Q: The target is a putative S-adenosylmethionine-dependent methyltransferase from Lactobacillales, possibly a single domain of it. The binder is an antibody Fv, a heavy-chain and a light-chain variable domain, with each chain numbered sequentially from its first residue.
Target sequence: MANLDLQFADKRKYDHVLDIGVGNGATTKYISTHFFCNSIIGIDISEKAIEQAKTKNLENNIRFEKRDIKETQYPSESFELICAFQNHFHWEDLHQSFLEIKRIMSKDGILL
Starting binder, both chains: VH: QVQLVESGPGRVKPSQTLSLTCTVSGDSISESLRYWNWIRQPAGKELEWIGRINSLGVTLYNPSLKSRVTISVDRSKNEFSLTLNSVTAADTAVYFCGRNRKYNTLAYWGQGTLVTVSS VL: AIQMTQSPSTLSASVGDRVTITCRASQDVDKYLAWYQQKPGKAPKLLIYDADKLQSGVPTRFSGSGSGTEFTLTISSLQPDDFASYYCQQYLSGTTFGRGTKVEIK
Which part of the target does the binder face?

A: It faces a mixed patch. Strands supply His16, Ser39, Ile40, Ile41, Ile62 and Arg63. Loops supply Lys13, Asp15, Phe36, Asn38, the stretch Leu58 to Asn61, and Tyr74 to Ser78. Greasy spots therefore sit beside charged and polar ones. The heavy chain covers most of the patch, while the light chain works around Lys13 and Phe36. The structures are computed, and so is every verdict on binding: no laboratory measurement of affinity supports any of them.

Q: The first step pairs two substitutions in CDR-H1 of the heavy chain, S32R and Y35L. Heavy-chain Ser32 only grazes target Pro75. Heavy-chain Tyr35 hydrogen-bonds to Asp15, His16 and Ser39 and packs on His16 and Asn38. What happens?

A: A large predicted loss, so the starting design remains the current lead. The model cannot place either new side chain reliably, so there are no new contacts to read. One likely factor is that leucine cannot make the hydrogen bonds of Tyr35's side chain, but the pair doesn't show which change does the harm.

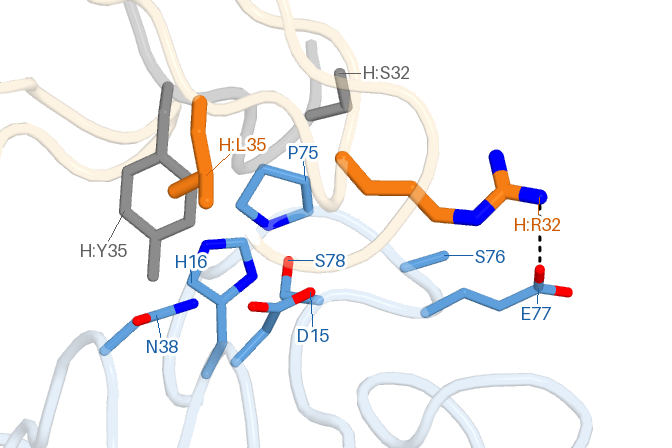
Heavy-chain S32R and Y35L near target Asp15, His16, Asn38 and Pro75 to Ser78, with the old side chains gray, the new ones orange and the target blue. The close-ups each come from a single predicted structure, whose polar contacts are dashed; the discussion ignores those that don't recur across predictions.

Q: Next is G57L in heavy-chain CDR-H2. Gly57 has no side chain, and its backbone hydrogen-bonds to target Arg63. What does leucine do there?

A: It is predicted to improve binding, and the G57L design becomes the current lead. Leu57 packs on Arg63 in place of the backbone hydrogen bond, and heavy-chain Lys102 gains a salt bridge with target Asp108. As a single substitution, this one earns its own credit. Probably the nonpolar side chain covers part of Arg63 that glycine leaves open.

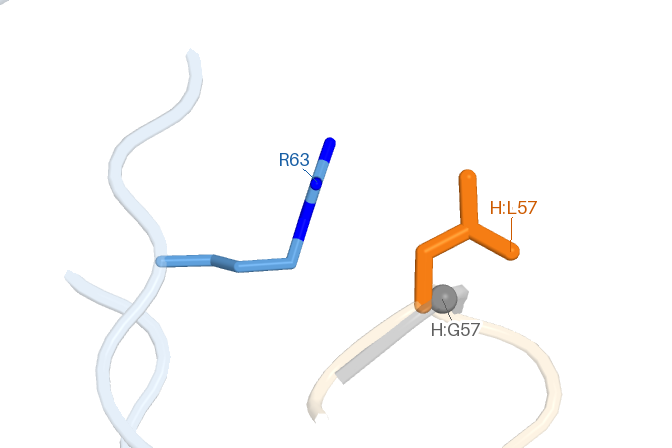
Heavy-chain G57L beside target Arg63.

Q: Now N54Y, also in heavy-chain CDR-H2. Asn54 lightly touches target His16 and Ser39. How does tyrosine fare?

A: Badly: the step brings a large predicted loss, and the lead is unchanged. The model has no trustworthy position for Tyr54, so its contacts can't be described. Tyrosine is much bulkier than asparagine, and crowding is a plausible cause.

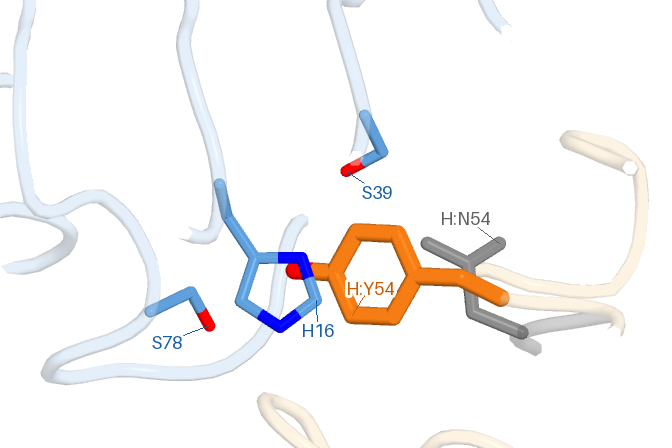
Heavy-chain N54Y, laid onto the earlier design's pose, near target His16, Ser39 and Ser78.

Q: The following step combines heavy-chain Y35P and V58I. Tyr35 still holds Asp15, His16 and Ser39 by hydrogen bonds, and packs on Asp15, His16 and Asn38. Val58, in CDR-H2, packs on Ser39, Ile41, Asn61 and Arg63. What is the result?

A: Again a much weaker binder is predicted, and the current lead stays. Neither Pro35 nor Ile58 gets a dependable placement. Proline has no aromatic ring or hydroxyl to replace what Tyr35 offers, which may account for much of the loss, though the effect of V58I can't be separated out.

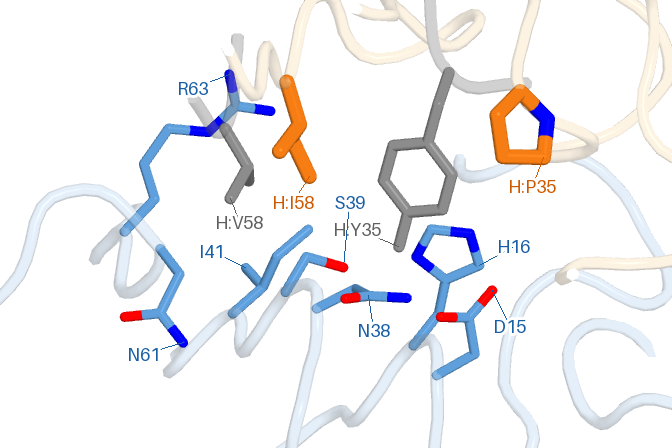
Heavy-chain Y35P and V58I near target Asp15, His16, Asn38, Ser39, Ile41, Asn61 and Arg63.

Q: Two CDR-H2 positions change together next: heavy-chain N54A and L57N. Asn54 brushes His16 and Ser39, and Leu57 packs on Arg63. Does the lead tolerate this?

A: No, the predicted loss is large and the lead is kept. Ala54 makes only slight contact with Arg63, and Asn57 has no lasting contact with the target. Nearby, Tyr35 loses its hydrogen bonds to His16 and Ser39, and heavy-chain Arg52 no longer packs on Asn38. Asparagine is more polar than leucine and probably a poorer cover for Arg63, but the two changes are not tested apart.

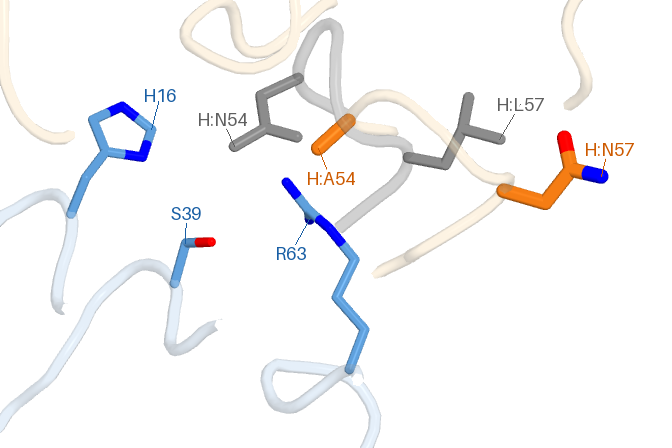
Heavy-chain N54A and L57N near target His16, Ser39 and Arg63.

Q: Back in heavy-chain CDR-H1, S32M and L33K arrive together. Ser32 has no steady contact in the current lead. Leu33 packs on His16, Ser78 and Phe79, and its backbone hydrogen-bonds to His16. How does the pair do?

A: It gives a predicted gain, and the design carrying both becomes the current lead. Met32 now packs on His16 and Ser78, while Lys33 only skims His16 and Glu77. Asn54 gains a hydrogen bond to Ser39, and heavy-chain Leu56 packs on Phe79. Tyr35 gives up some contacts, including its hydrogen bond to Ser39. Methionine's long, nonpolar side chain may take over packing that Leu33 supplied, but the gain belongs to the pair.

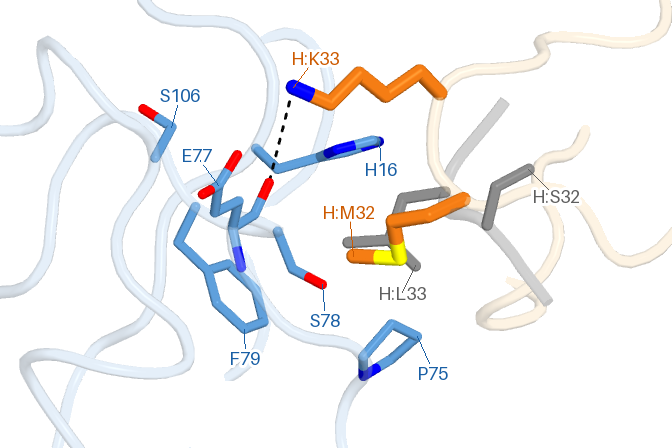
Heavy-chain S32M and L33K near target His16, Pro75, Glu77, Ser78, Phe79 and Ser106.

Q: The next step joins heavy-chain M32Y with light-chain L92N. Met32 packs on His16 and Ser78. Light-chain Leu92, in CDR-L3, packs on Lys13 and Phe36, and its backbone hydrogen-bonds to Lys13. What follows?

A: The combination is predicted to impair binding, so Met32 and Leu92 stay. Tyr32 itself looks well connected: it packs on His16 and Ser78, its side chain hydrogen-bonds to the backbone of Glu77, and its own backbone bonds to His16. Asn92 keeps the backbone bond to Lys13 but loses the packing. Light-chain Asp28 and Asp30 also lose their salt bridges with target Arg12. A polar asparagine is probably a poor partner for Phe36, though the blame can't be divided.

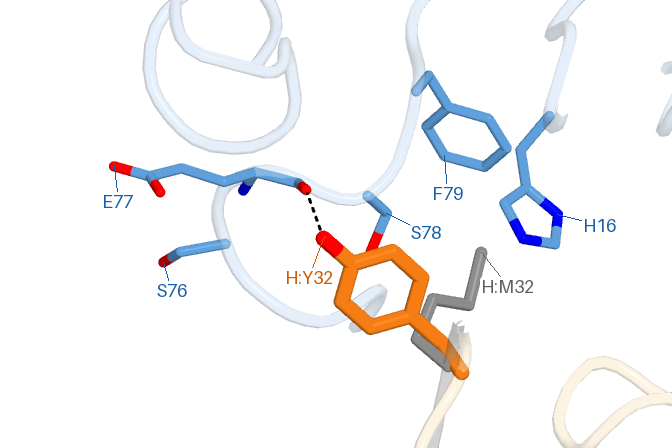
Heavy-chain M32Y near target His16, Ser76, Glu77, Ser78 and Phe79.

Q: Heavy-chain L56I is tried alone in CDR-H2. Leu56 packs on Ile41, Tyr74 and Phe79. Is isoleucine an even swap?

A: Not here: a predicted loss, and the current lead holds. Ile56 packs on Ile41 only, with a backbone hydrogen bond to Arg63 added. The two side chains are equally large and similarly greasy, so the difference probably lies in their shape.

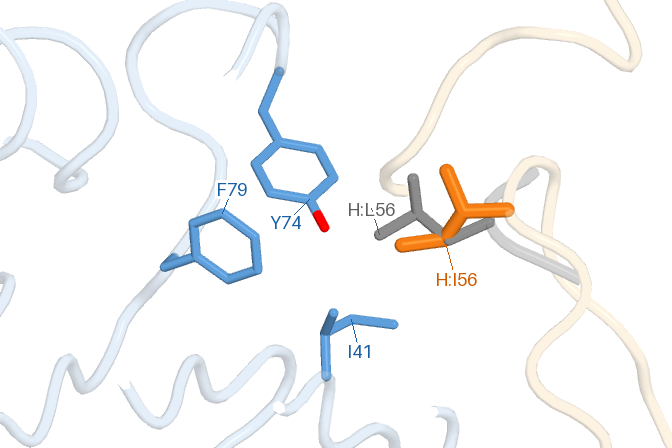
Heavy-chain L56I near target Ile41, Tyr74 and Phe79.

Q: On the light chain, D30N changes a CDR-L1 residue. Asp30 packs on target Arg12 and forms a salt bridge with it. What does removing the charge do?

A: Binding is predicted to stay about level, and the substitution is not adopted. Asn30 hydrogen-bonds to the backbone of Asp10 instead, and light-chain Asp28 loses its own salt bridge with Arg12. Several heavy-chain contacts shift as well. The charge pairing with Arg12 seems to contribute little, or to be offset by the new contacts.

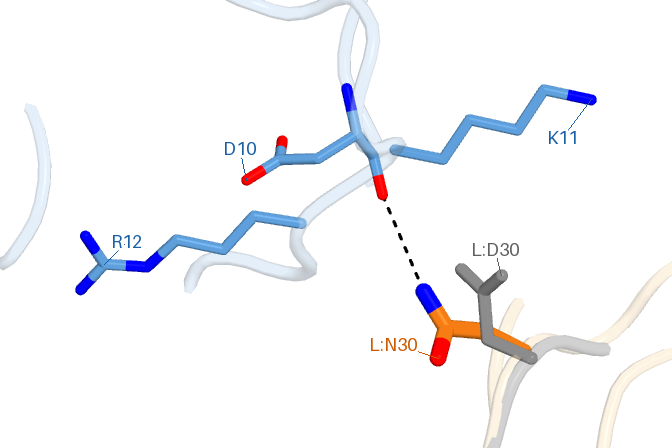
Light-chain D30N near target Asp10, Lys11 and Arg12.

Q: Heavy-chain Y35F and L57H come next. Tyr35 hydrogen-bonds to Asp15 and His16 and packs on Asp15 and Asn38, while Leu57 packs on Arg63. What do the predictions say?

A: They show a loss, and neither substitution is kept. Phe35 packs on His16 and Asn38 but makes no hydrogen bond. His57 reaches Arg63 only through its backbone, and Met32 stops packing on His16 and Ser78. Phenylalanine keeps the ring but lacks tyrosine's hydroxyl, a likely part of the cost, with L57H as a possible second part.

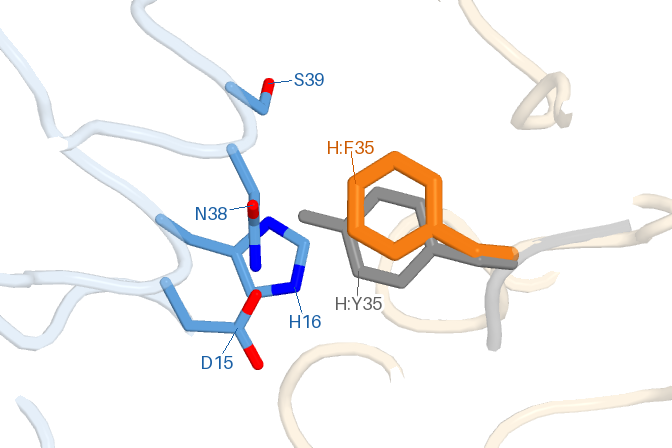
Heavy-chain Y35F near target Asp15, His16, Asn38 and Ser39.

Q: Now heavy-chain L56F, paired with N100D in CDR-H3. Leu56 packs on Ile41, Tyr74 and Phe79, and Asn100 has no steady contact with the target. Does the pair help?

A: The pair is predicted to improve binding, and the design with both becomes the current lead. Phe56 packs on His16, Ile41 and Tyr74. Asp100, like Asn100, touches nothing steadily. Heavy-chain Lys66, in the framework, moves its packing from Asn60 to Glu59. The broader aromatic side chain is the more visible reason for the gain, but N100D is never tested alone.

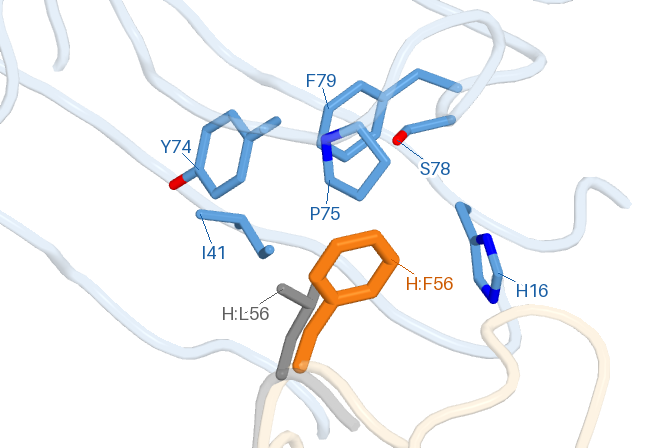
Heavy-chain L56F near target His16, Ile41, Tyr74, Pro75, Ser78 and Phe79.

Q: Light-chain Y91F removes a hydroxyl in CDR-L3. Tyr91 contacts the target through a backbone hydrogen bond to Lys13. Does the hydroxyl matter?

A: Apparently not: no real change in binding is predicted, and the lead keeps Tyr91. Phe91 makes the same backbone hydrogen bond to Lys13. A contact made by the backbone is likely to survive a change this small in the side chain.

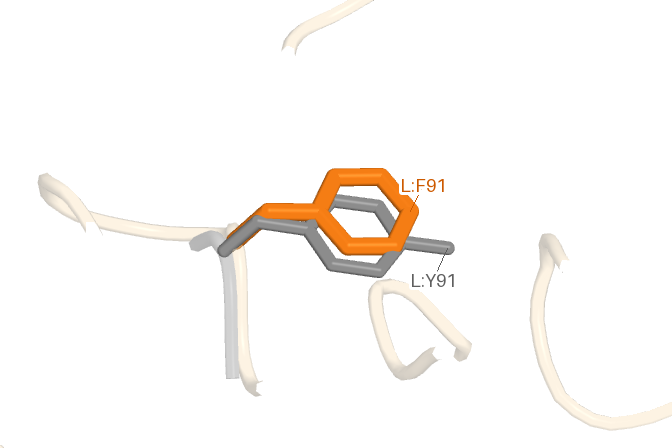
Light-chain Y91F, with no target residue close enough to be drawn.

Q: In heavy-chain CDR-H3, N104T replaces a residue that hydrogen-bonds to target Lys13 and Asn38. What does threonine bring?

A: Nothing measurable in the predictions, which come out about equal, so Asn104 stays. Thr104 has no steady contact with the target. Heavy-chain Leu60 and Lys66 both pack on Asn60, and the backbone of Tyr61 bonds to it. Either Asn104's hydrogen bonds count for little or these shifts make up for them.

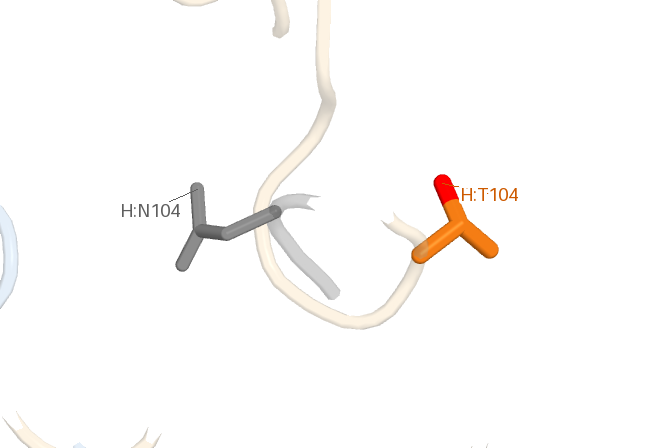
Heavy-chain N104T, with the old binder laid onto the new pose and no target residue close enough to be drawn.

Q: The next step takes heavy-chain F56Y with light-chain S93T. Phe56 packs on His16, Ile41 and Tyr74, and Ser93, in CDR-L3, packs on Phe36. Does the added hydroxyl at 56 pay off?

A: The pair is predicted to impair binding, and Phe56 and Ser93 are retained. Yet Tyr56 keeps all of Phe56's packing, adds Pro75, and gains hydrogen bonds to Ser78 and, through its backbone, to Arg63. Thr93 makes only faint contact with Phe36. The contacts don't explain the loss, and more of them evidently doesn't guarantee a better prediction.

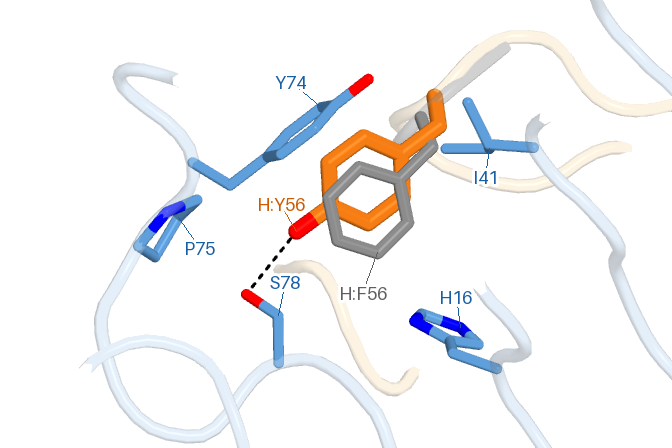
Heavy-chain F56Y near target His16, Ile41, Tyr74, Pro75 and Ser78.

Q: Light-chain Y32Q swaps an aromatic residue in CDR-L1 for a polar one. Tyr32 packs on target Lys13. Can glutamine stand in?

A: It can, as far as the predictions go: the two are roughly tied, and the lead is unchanged. Gln32 hydrogen-bonds to Lys13 instead of packing on it. Light-chain Asp30 regains a salt bridge with Arg12, while Leu92 loses its backbone bond to Lys13. A polar partner seems to suit the charged lysine about as well as a ring does.

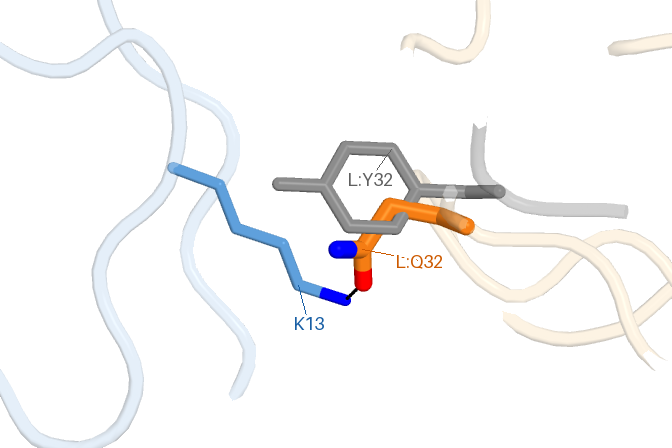
Light-chain Y32Q near target Lys13.

Q: Heavy-chain Y35S and V58H are made together. Tyr35 hydrogen-bonds to Asp15 and His16 and packs on Asp15, Asn38 and Ser39. Val58 packs on Ser39, Asn61 and Arg63. Where does this lead?

A: To a large predicted loss, with the lead unchanged. His58 gains contacts, packing on Ile62 as well and hydrogen-bonding to Ser39 and the backbone of Asn61. Ser35, however, has no steady contact, and Leu57 no longer packs on Arg63. Serine is probably too small to fill tyrosine's place, though V58H may also contribute.

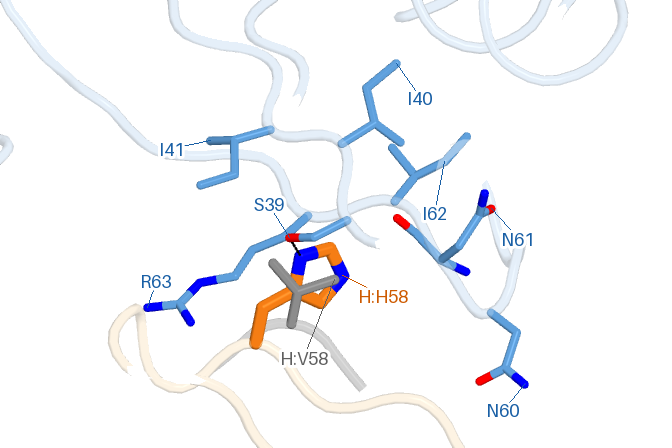
Heavy-chain V58H near target Ser39, Ile40, Ile41 and Asn60 to Arg63.

Q: Heavy-chain R52Y, in CDR-H2, replaces an arginine that hydrogen-bonds to target Asn38. Is the positive charge needed?

A: It doesn't seem to be. Predicted binding is about the same, and Arg52 stays in the lead. Tyr52 packs on Asn38 and hydrogen-bonds to its backbone, and heavy-chain Tyr103 gains a hydrogen bond to Glu80. Asn38 is uncharged, so another polar side chain can plausibly serve it.

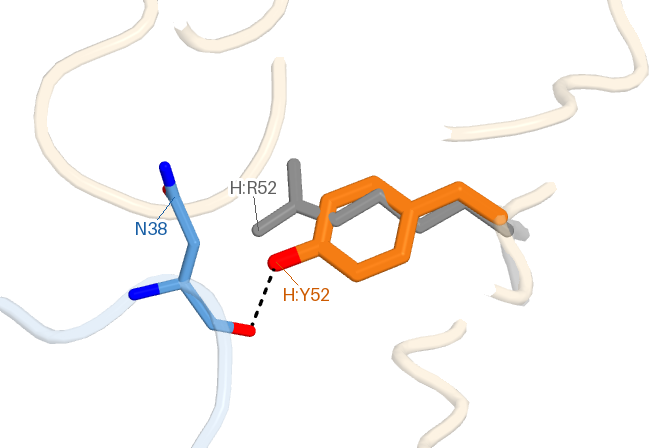
Heavy-chain R52Y beside target Asn38.

Q: Y35F returns on the heavy chain, this time with light-chain L92K. Tyr35 has the same contacts as in the Y35S step. Leu92 packs on Lys13 and Phe36, with a backbone hydrogen bond to Lys13. What is the outcome?

A: A predicted loss, and both original residues stay. Phe35 packs on His16, Asn38 and Ser39 but again makes no hydrogen bond. Lys92 still packs on Phe36 but loses both contacts with Lys13, and the backbone bond from light-chain Tyr91 to Lys13 goes too. Placing a lysine near Lys13 probably adds repulsion, though Y35F may share the cost.

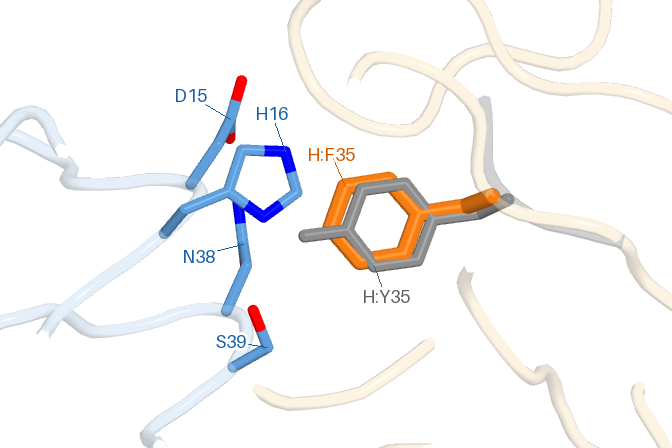
Heavy-chain Y35F near target Asp15, His16, Asn38 and Ser39.

Q: Which design is the best overall, then?

A: The lead set at the L56F and N100D step. It carries five heavy-chain substitutions, S32M, L33K, L56F, G57L and N100D, and an unchanged light chain. Its predicted improvement over the start is large, and the model is confident of the interface.
Final binder, both chains: VH: QVQLVESGPGRVKPSQTLSLTCTVSGDSISEMKRYWNWIRQPAGKELEWIGRINSFLVTLYNPSLKSRVTISVDRSKNEFSLTLNSVTAADTAVYFCGRDRKYNTLAYWGQGTLVTVSS VL: AIQMTQSPSTLSASVGDRVTITCRASQDVDKYLAWYQQKPGKAPKLLIYDADKLQSGVPTRFSGSGSGTEFTLTISSLQPDDFASYYCQQYLSGTTFGRGTKVEIK

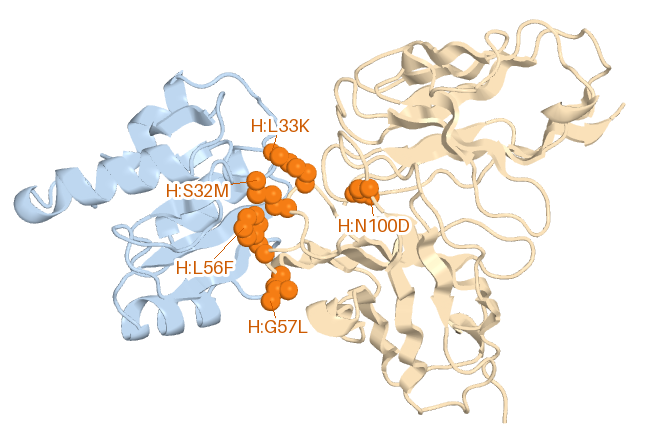
The whole final complex, with the target pale blue, the binder pale orange, and the side chains that differ from the start as orange spheres.

Q: What does this target want from a binder?

A: The predictions favor a heavy chain that combines packing with a few well-placed polar contacts. At heavy-chain 35 they favor tyrosine, whose ring and hydroxyl serve Asp15, His16 and Asn38. Leucine, proline, serine and phenylalanine all come with losses, smaller ones for phenylalanine, though always alongside another change. At 57, leucine against Arg63 has the clearest support, since it gains on its own. At 56, a broad, greasy side chain suits Ile41 and Tyr74: phenylalanine is favored, isoleucine is not, and tyrosine is doubtful. At 54, a small polar asparagine near Ser39 is favored and bulky tyrosine is best avoided. Methionine at 32 with lysine at 33 is favored as a pair.

On the light chain, a nonpolar residue at 92 appears to suit Phe36 and Lys13, and a second lysine there looks unwise, though neither replacement is tested alone. Heavy-chain 52 and 104 and light-chain 30, 32 and 91 each tolerate the one substitution tried, so they look like places to adjust other properties. Heavy-chain 58 remains open, because both of its replacements coincide with the loss of Tyr35.